The antibody Fv described here covers a surface of the DNA polymerase III chi subunit, from Gammaproteobacteria, where a helix lies beside β-strands. Hydrophobic side chains form a patch between them, bordered by several arginines.

Target sequence: MTRVDFYILADADPGQRDHYTCRLVEKAWRRGLRIFIHCADEADAAQLDERLWTFRDRAFLPHERSPGSDDTAVVLGSGDQPPATFDLLVNRAPEPPLFFSQFERVAEVVNQDPAVRDPGRRRFAFYRDRGYSLHHHRIEEAAA

Starting Fv: VH: QVQLQESGAEVMKPGASVKISCKATGYTFTSYVMEWVKQRPGHGLEWIGEIDPGNGETYYNEKFKGKATFTADTSSNTAYMQLSSLTSEDSAVYYCARDRGGSGYWGQGTTLTVSS VL: DIELTQSPATLSVTPGDSVSLSCRASQSLFWFLHWYQQKSHESPRLLIKYTADLQSGIPSRFSGSGSGTDFTLSINSVETEDFGMYFCQQDNNKPFTFGGGTKLEIK

All structures and effects come from computational prediction, with no binding measured. Binder residues are marked HC (heavy chain) or LC (light chain) and numbered sequentially along each chain; unmarked residues belong to the target. Each variant is built on and compared with the reference, the best design so far, beginning with the starting Fv.

At the start, LC Phe30, LC Trp31 and LC Phe32 of CDR-L1 cover the patch around Phe6, Ile8, Val110 and Phe124. CDR-L2 rests on the helix, CDR-L3 meets the strand bearing His136 and Arg138, and the heavy chain sits near Arg128 and Gly131.

## Variant 1: HC D99L / LC L29I

HC Asp99 in CDR-H3 forms a salt bridge with Arg128, while LC Leu29 in CDR-L1 has no stable target contact. Mutating both lowers predicted affinity. The complex cannot be modelled reliably, but leucine cannot pair with arginine's charge, which may contribute.

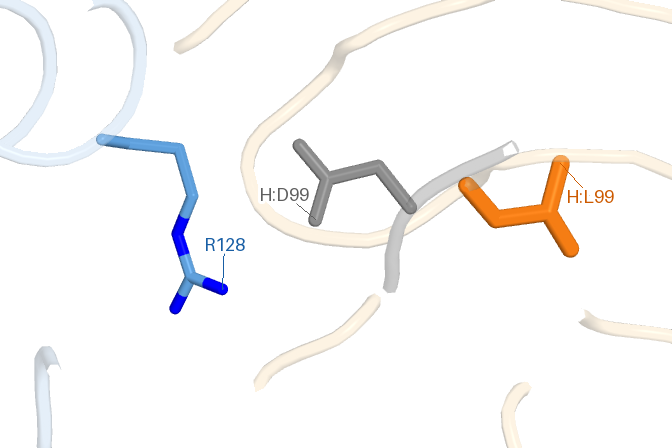
HC D99L is overlaid on the reference pose near Arg128, with the old side chain gray, the new one orange and the target blue. In every panel, a dashed line is a polar contact in that particular model; only those that persist from model to model count as bonds in the text.

## Variant 2: LC F30L/N92K

LC Phe30 nestles against Ile8, Val110, Asn111, Gln112 and Arg117. LC Asn92 in CDR-L3 hydrogen-bonds to Arg138 and, through its backbone, to His136. The variant underperforms in silico, and its placement is uncertain. Leucine may cover less of the patch, and lysine may be repelled by Arg138.

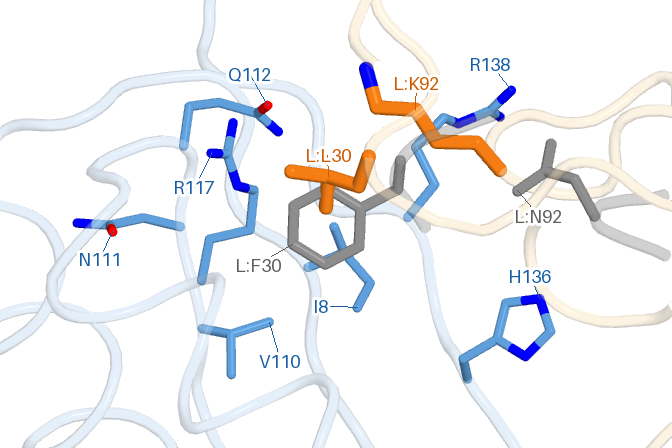
LC F30L/N92K is shown with Ile8, Val110, Arg117, His136 and Arg138.

## Variant 3: LC D91Y

LC Asp91 in CDR-L3 only grazes His136. Tyrosine here is predicted to weaken binding, and no dependable pose emerges. So faint a contact does not explain the loss; perhaps the large ring crowds neighbouring loops.

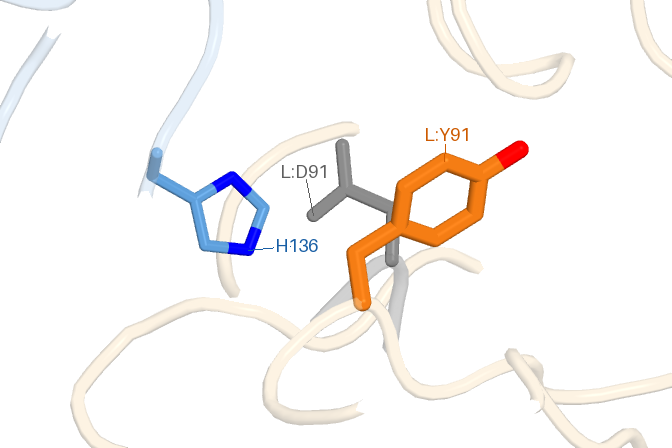
LC D91Y appears beside His136.

## Variant 4: LC F30T/Y50W

LC Phe30 covers the Ile8 and Val110 patch. LC Tyr50 in CDR-L2 lies along Arg121, Phe124, Ala125 and Arg128, hydrogen-bonding to the last. The result is a predicted loss, with the new contacts unresolved. Threonine offers less nonpolar surface, and tryptophan adds bulk while dropping the hydroxyl, so either could be responsible.

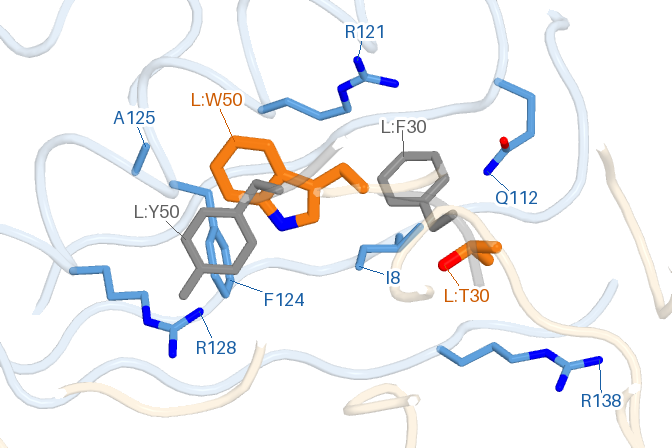
LC F30T/Y50W is drawn with Ile8, Gln112, Arg121, Phe124 and Arg128.

## Variant 5: LC L29F/F30I

These mutations move the ring from LC Phe30, on the hydrophobic patch, to the position of LC Leu29, which makes no lasting contact. Predicted affinity decreases. The binding mode is unclear, but a ring next door apparently does not make up for the original, and may itself distort CDR-L1.

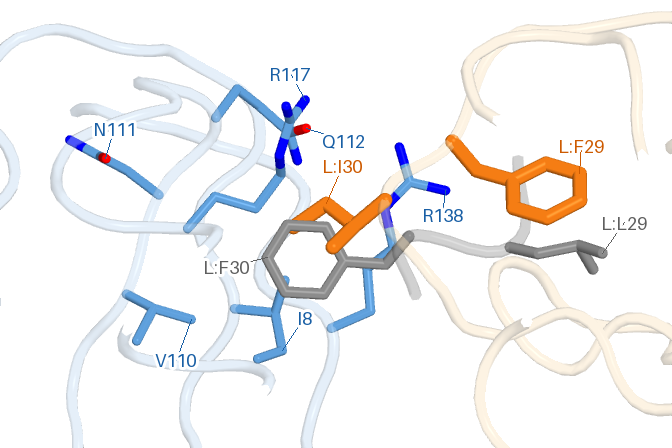
LC L29F/F30I is shown near Ile8, Val110, Asn111, Gln112 and Arg117.

## Variant 6: HC Y32H

HC Tyr32 in CDR-H1 rests against Gly131. With histidine, predicted affinity is essentially unchanged, and the reference keeps tyrosine. The smaller ring just brushes Gly131, suggesting that close packing here contributes little.

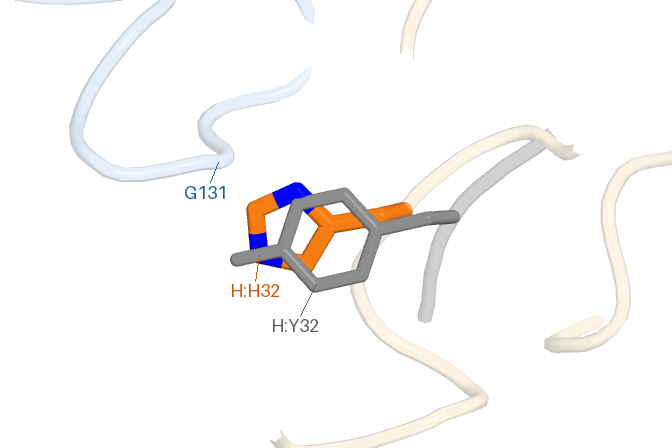
HC Y32H appears next to Gly131.

## Variant 7: HC G101T/G102K

HC Gly101 and HC Gly102 in CDR-H3 have no consistent target contact. Replacing them gives a predicted loss and an ill-defined complex. The loop may need glycine's backbone freedom, or lysine may sit unfavorably near Arg128.

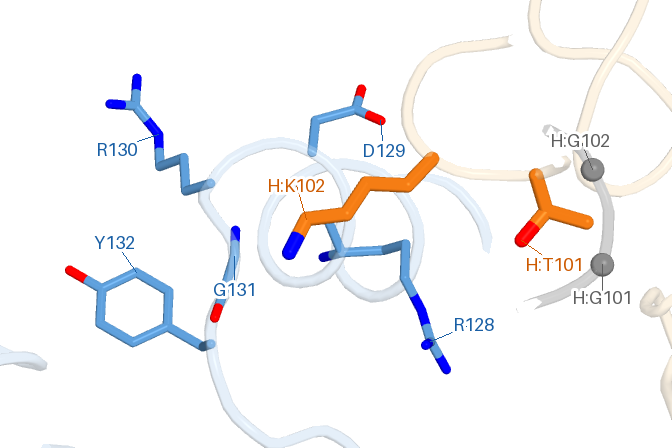
HC G101T/G102K is overlaid on the reference pose beside Arg128 through Tyr132.

## Variant 8: LC S28V

LC Ser28 in CDR-L1 hydrogen-bonds to Arg138 through its backbone. Predicted affinity is lower with valine, and the Fv cannot be placed with confidence. Valine has the same backbone groups, so the effect may be indirect, with its branched side chain altering the loop's shape.

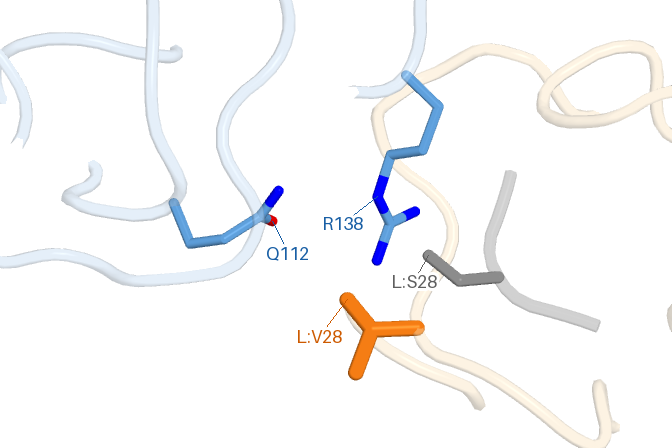
LC S28V is drawn with Gln112 and Arg138.

## Variant 9: HC D52S / LC N92I

HC Asp52 in CDR-H2 makes no regular contact, whereas LC Asn92 hydrogen-bonds to His136 and Arg138. This variant outperforms the reference in silico and replaces it, carrying both mutations forward. LC Ile92 keeps the backbone bond to His136 and now packs against Arg138, while HC Ser52 gains no contact. Arginine's aliphatic stem may suit a nonpolar partner, although the two mutations' effects cannot be separated.

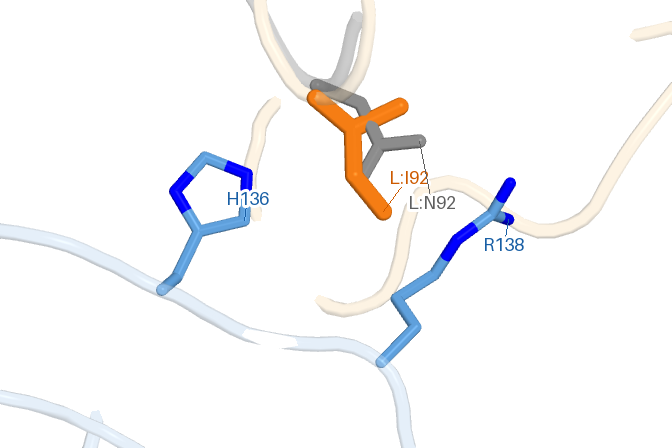
LC N92I is shown with His136 and Arg138.

## Variant 10: LC Y50W/I92L

LC Tyr50 lines the helix from Arg121 to Arg128, and LC Ile92 meets His136 and Arg138. Changing both brings a large predicted loss, with no trustworthy pose. Tryptophan may fit the helix poorly, as variant 4 also suggests, or leucine's different branching may suit Arg138 less well.

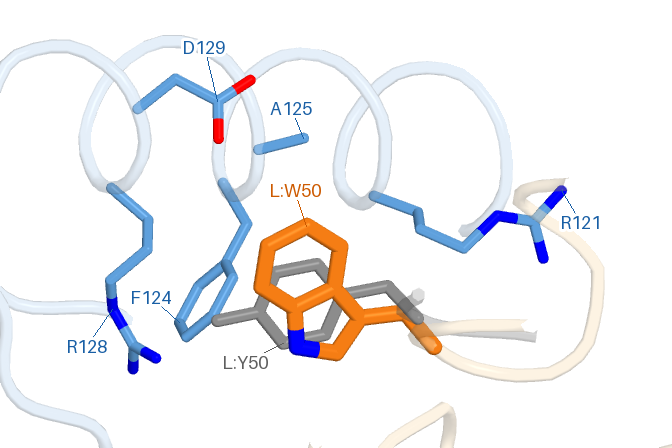
LC Y50W appears with Arg121, Phe124, Ala125, Arg128 and Asp129.

## Variant 11: HC D99N / LC F30L

In this reference HC Asp99 only skims Arg128, while LC Phe30 still covers its patch. Predicted affinity decreases sharply, and the interface is unresolved. The mutations remove a negative charge near an arginine and a ring from a hydrophobic surface, both plausible costs.

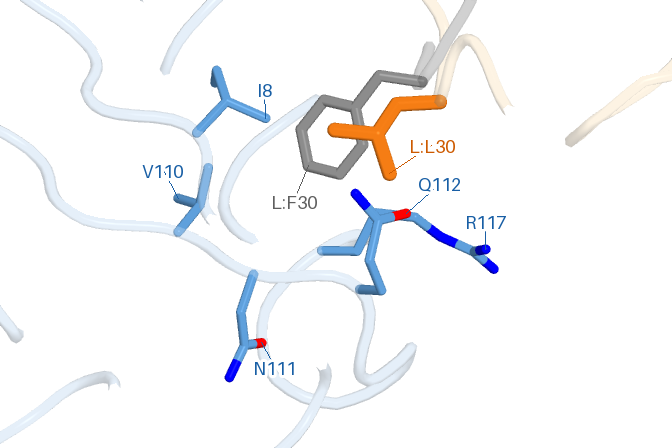
LC F30L is drawn among Ile8, Val110, Asn111, Gln112 and Arg117.

## Variant 12: LC S28T/Y50N

LC Ser28 now has only marginal contact with Arg138, and LC Tyr50 lies along the helix. The pair of mutations is predicted to weaken binding.

LC Asn50 makes a backbone hydrogen bond to Arg121 but loses tyrosine's packing and its bond to Arg128. LC Thr28 grazes Gln112 and Arg138, and LC Gln27 gains a hydrogen bond to Arg138. HC Arg100 leaves the vicinity of Arg128, but framework residue LC Lys49 gives up its salt bridge with Asp129 and presses against that same positive side chain. Lost packing and poorer charge pairing probably outweigh the new bonds.

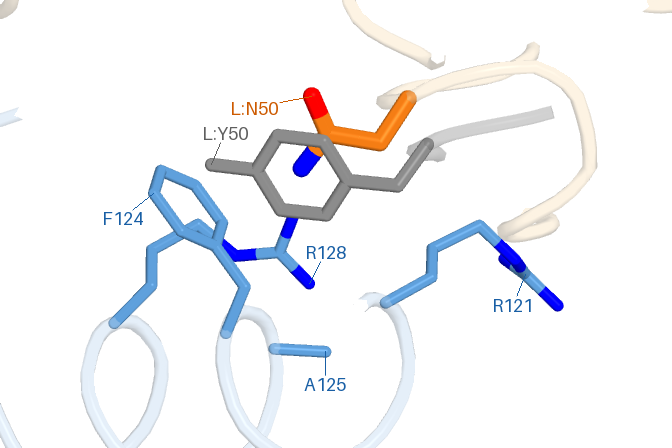
LC Y50N is shown against Arg121, Phe124, Ala125 and Arg128.

## Variant 13: HC F29S

HC Phe29 in CDR-H1 has no persistent target contact. Serine yields a predicted gain and becomes part of the reference. It makes no stable contact either, so the interface does not explain the result; a shift in loop conformation is one possibility.

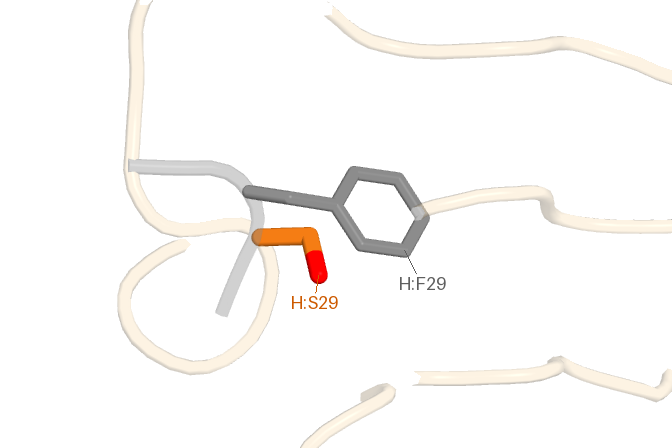
HC F29S is shown with no target residue close enough to draw.

## Variant 14: HC G102D / LC Y50Q

HC Gly102 lightly touches Arg128, one of the helix residues beneath LC Tyr50. The variant underperforms in silico.

LC Gln50 retains packing against Phe124 and Arg128 and the hydrogen bond to Arg128, but meets Arg121 only through a backbone bond and loses Ala125. HC Asp102 forms no salt bridge. New hydrogen bonds link LC Gln27 to Arg138 and LC Asp91 to His136, while HC Tyr32 loses its packing against Gly131 and HC Arg100 its backbone bond to Arg128. Glutamine seems to mimic tyrosine's polar role better than its broad face.

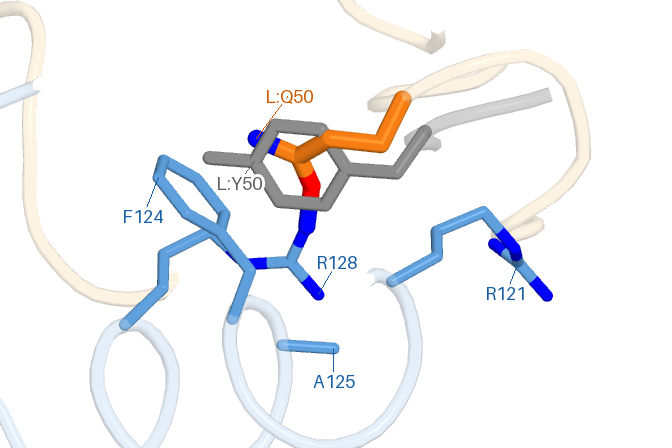
LC Y50Q appears alongside Arg121, Phe124, Ala125 and Arg128.

## Variant 15: LC L29I/I92D

LC Leu29 has no regular target partner, while LC Ile92 bonds to His136 and leans on Arg138. Predicted affinity is far lower, and no clear binding mode remains. Aspartate might be expected to attract Arg138, but nonpolar packing may matter more at this position. LC L29I, also present in variant 1, could contribute too.

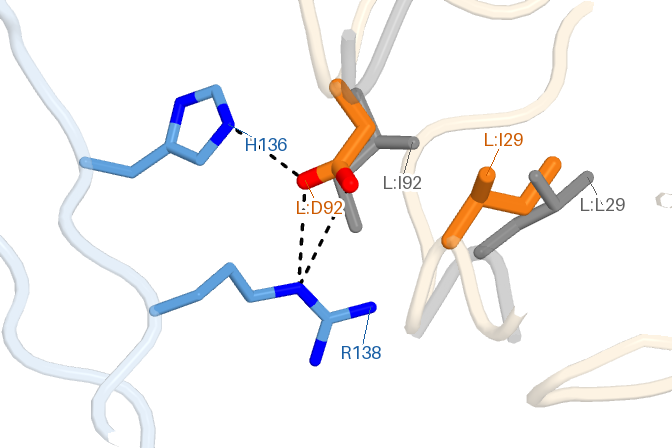
LC L29I/I92D is drawn with His136 and Arg138.

## Variant 16: LC Y50V/T51K

LC Tyr50 spans the helix face, and its neighbour LC Thr51 just reaches Arg121. The mutations are predicted to weaken binding greatly, leaving the pose uncertain. Valine is probably too short to replace the ring, and lysine may be repelled by Arg121.

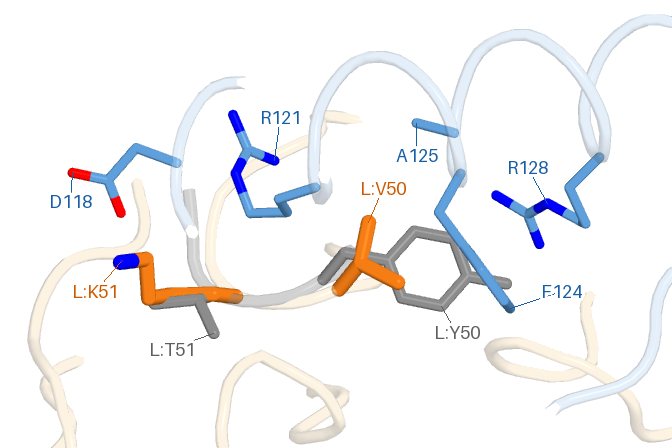
LC Y50V/T51K is shown with Asp118, Arg121, Phe124, Ala125 and Arg128.

## Variant 17: HC V33K / LC N93D

HC Val33 in CDR-H1 makes no stable contact, and LC Asn93 in CDR-L3 brushes Arg138. Predicted affinity increases greatly, and both mutations are kept.

LC Asp93 forms a salt bridge with Arg138, while HC Lys33 has no steady partner. HC Tyr32 gains a hydrogen bond to the backbone of Asp129, and the backbones of HC Asp99 and HC Gly102 bond to Arg128 in place of that of HC Arg100. The salt bridge is the most direct explanation, but HC V33K may help by repositioning the heavy-chain loops.

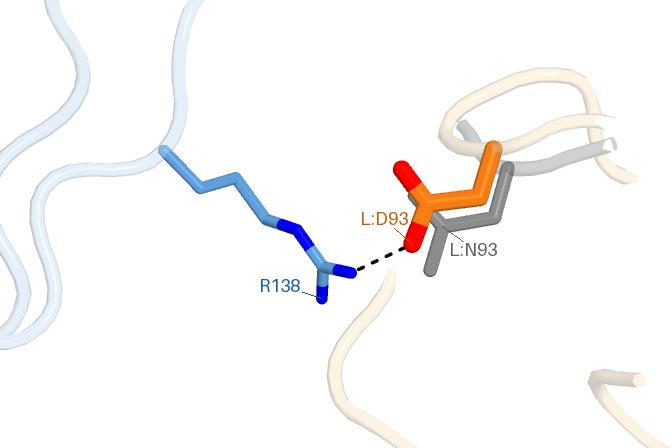
LC N93D appears beside Arg138.

## The resulting design

Variant 17 is the best design overall, combining HC F29S/V33K/D52S with LC N92I/N93D. Its predicted affinity is far higher than that of the starting Fv, and its interface is modelled with confidence.

Final Fv: VH: QVQLQESGAEVMKPGASVKISCKATGYTSTSYKMEWVKQRPGHGLEWIGEISPGNGETYYNEKFKGKATFTADTSSNTAYMQLSSLTSEDSAVYYCARDRGGSGYWGQGTTLTVSS VL: DIELTQSPATLSVTPGDSVSLSCRASQSLFWFLHWYQQKSHESPRLLIKYTADLQSGIPSRFSGSGSGTDFTLSINSVETEDFGMYFCQQDIDKPFTFGGGTKLEIK

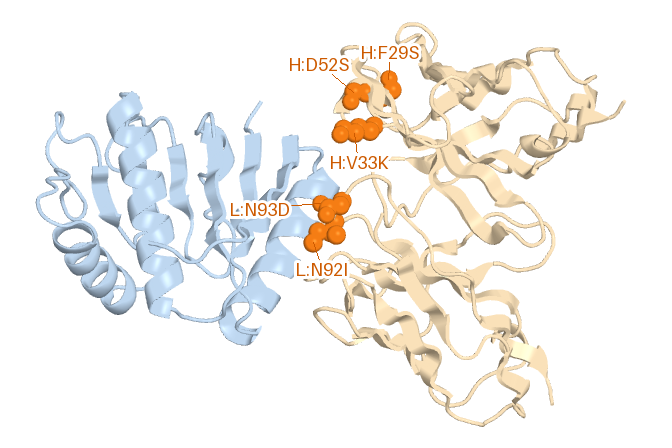
The whole complex is shown with the target pale blue, the binder pale orange and the side chains of HC F29S/V33K/D52S and LC N92I/N93D as orange spheres.

The predictions favor an aromatic core: LC Phe30, LC Trp31 and LC Phe32 on the hydrophobic patch, and LC Tyr50 along the helix. Every variant replacing LC Phe30 or LC Tyr50 underperforms in silico, though each carries a second mutation. The case for LC Trp31 and LC Phe32 rests on modelled contacts alone.

Around that core, the predictions favor precisely placed charges. Arg138 takes nonpolar packing from LC Ile92 and a salt bridge from LC Asp93. Arg128 pairs with HC Asp99 and the backbones of HC Gly101 and HC Gly102, and Asp129 pairs with LC Lys49.

The predicted losses argue against lysines near the target's arginines, aliphatic or small polar replacements for the tested rings, tryptophan at LC position 50, tyrosine at LC position 91 and valine at LC position 28. Nor is an acid near an arginine enough: variants with aspartate at LC position 92 or HC position 102 show predicted losses. The favored arrangement adds a salt bridge while leaving the neighbouring packing intact.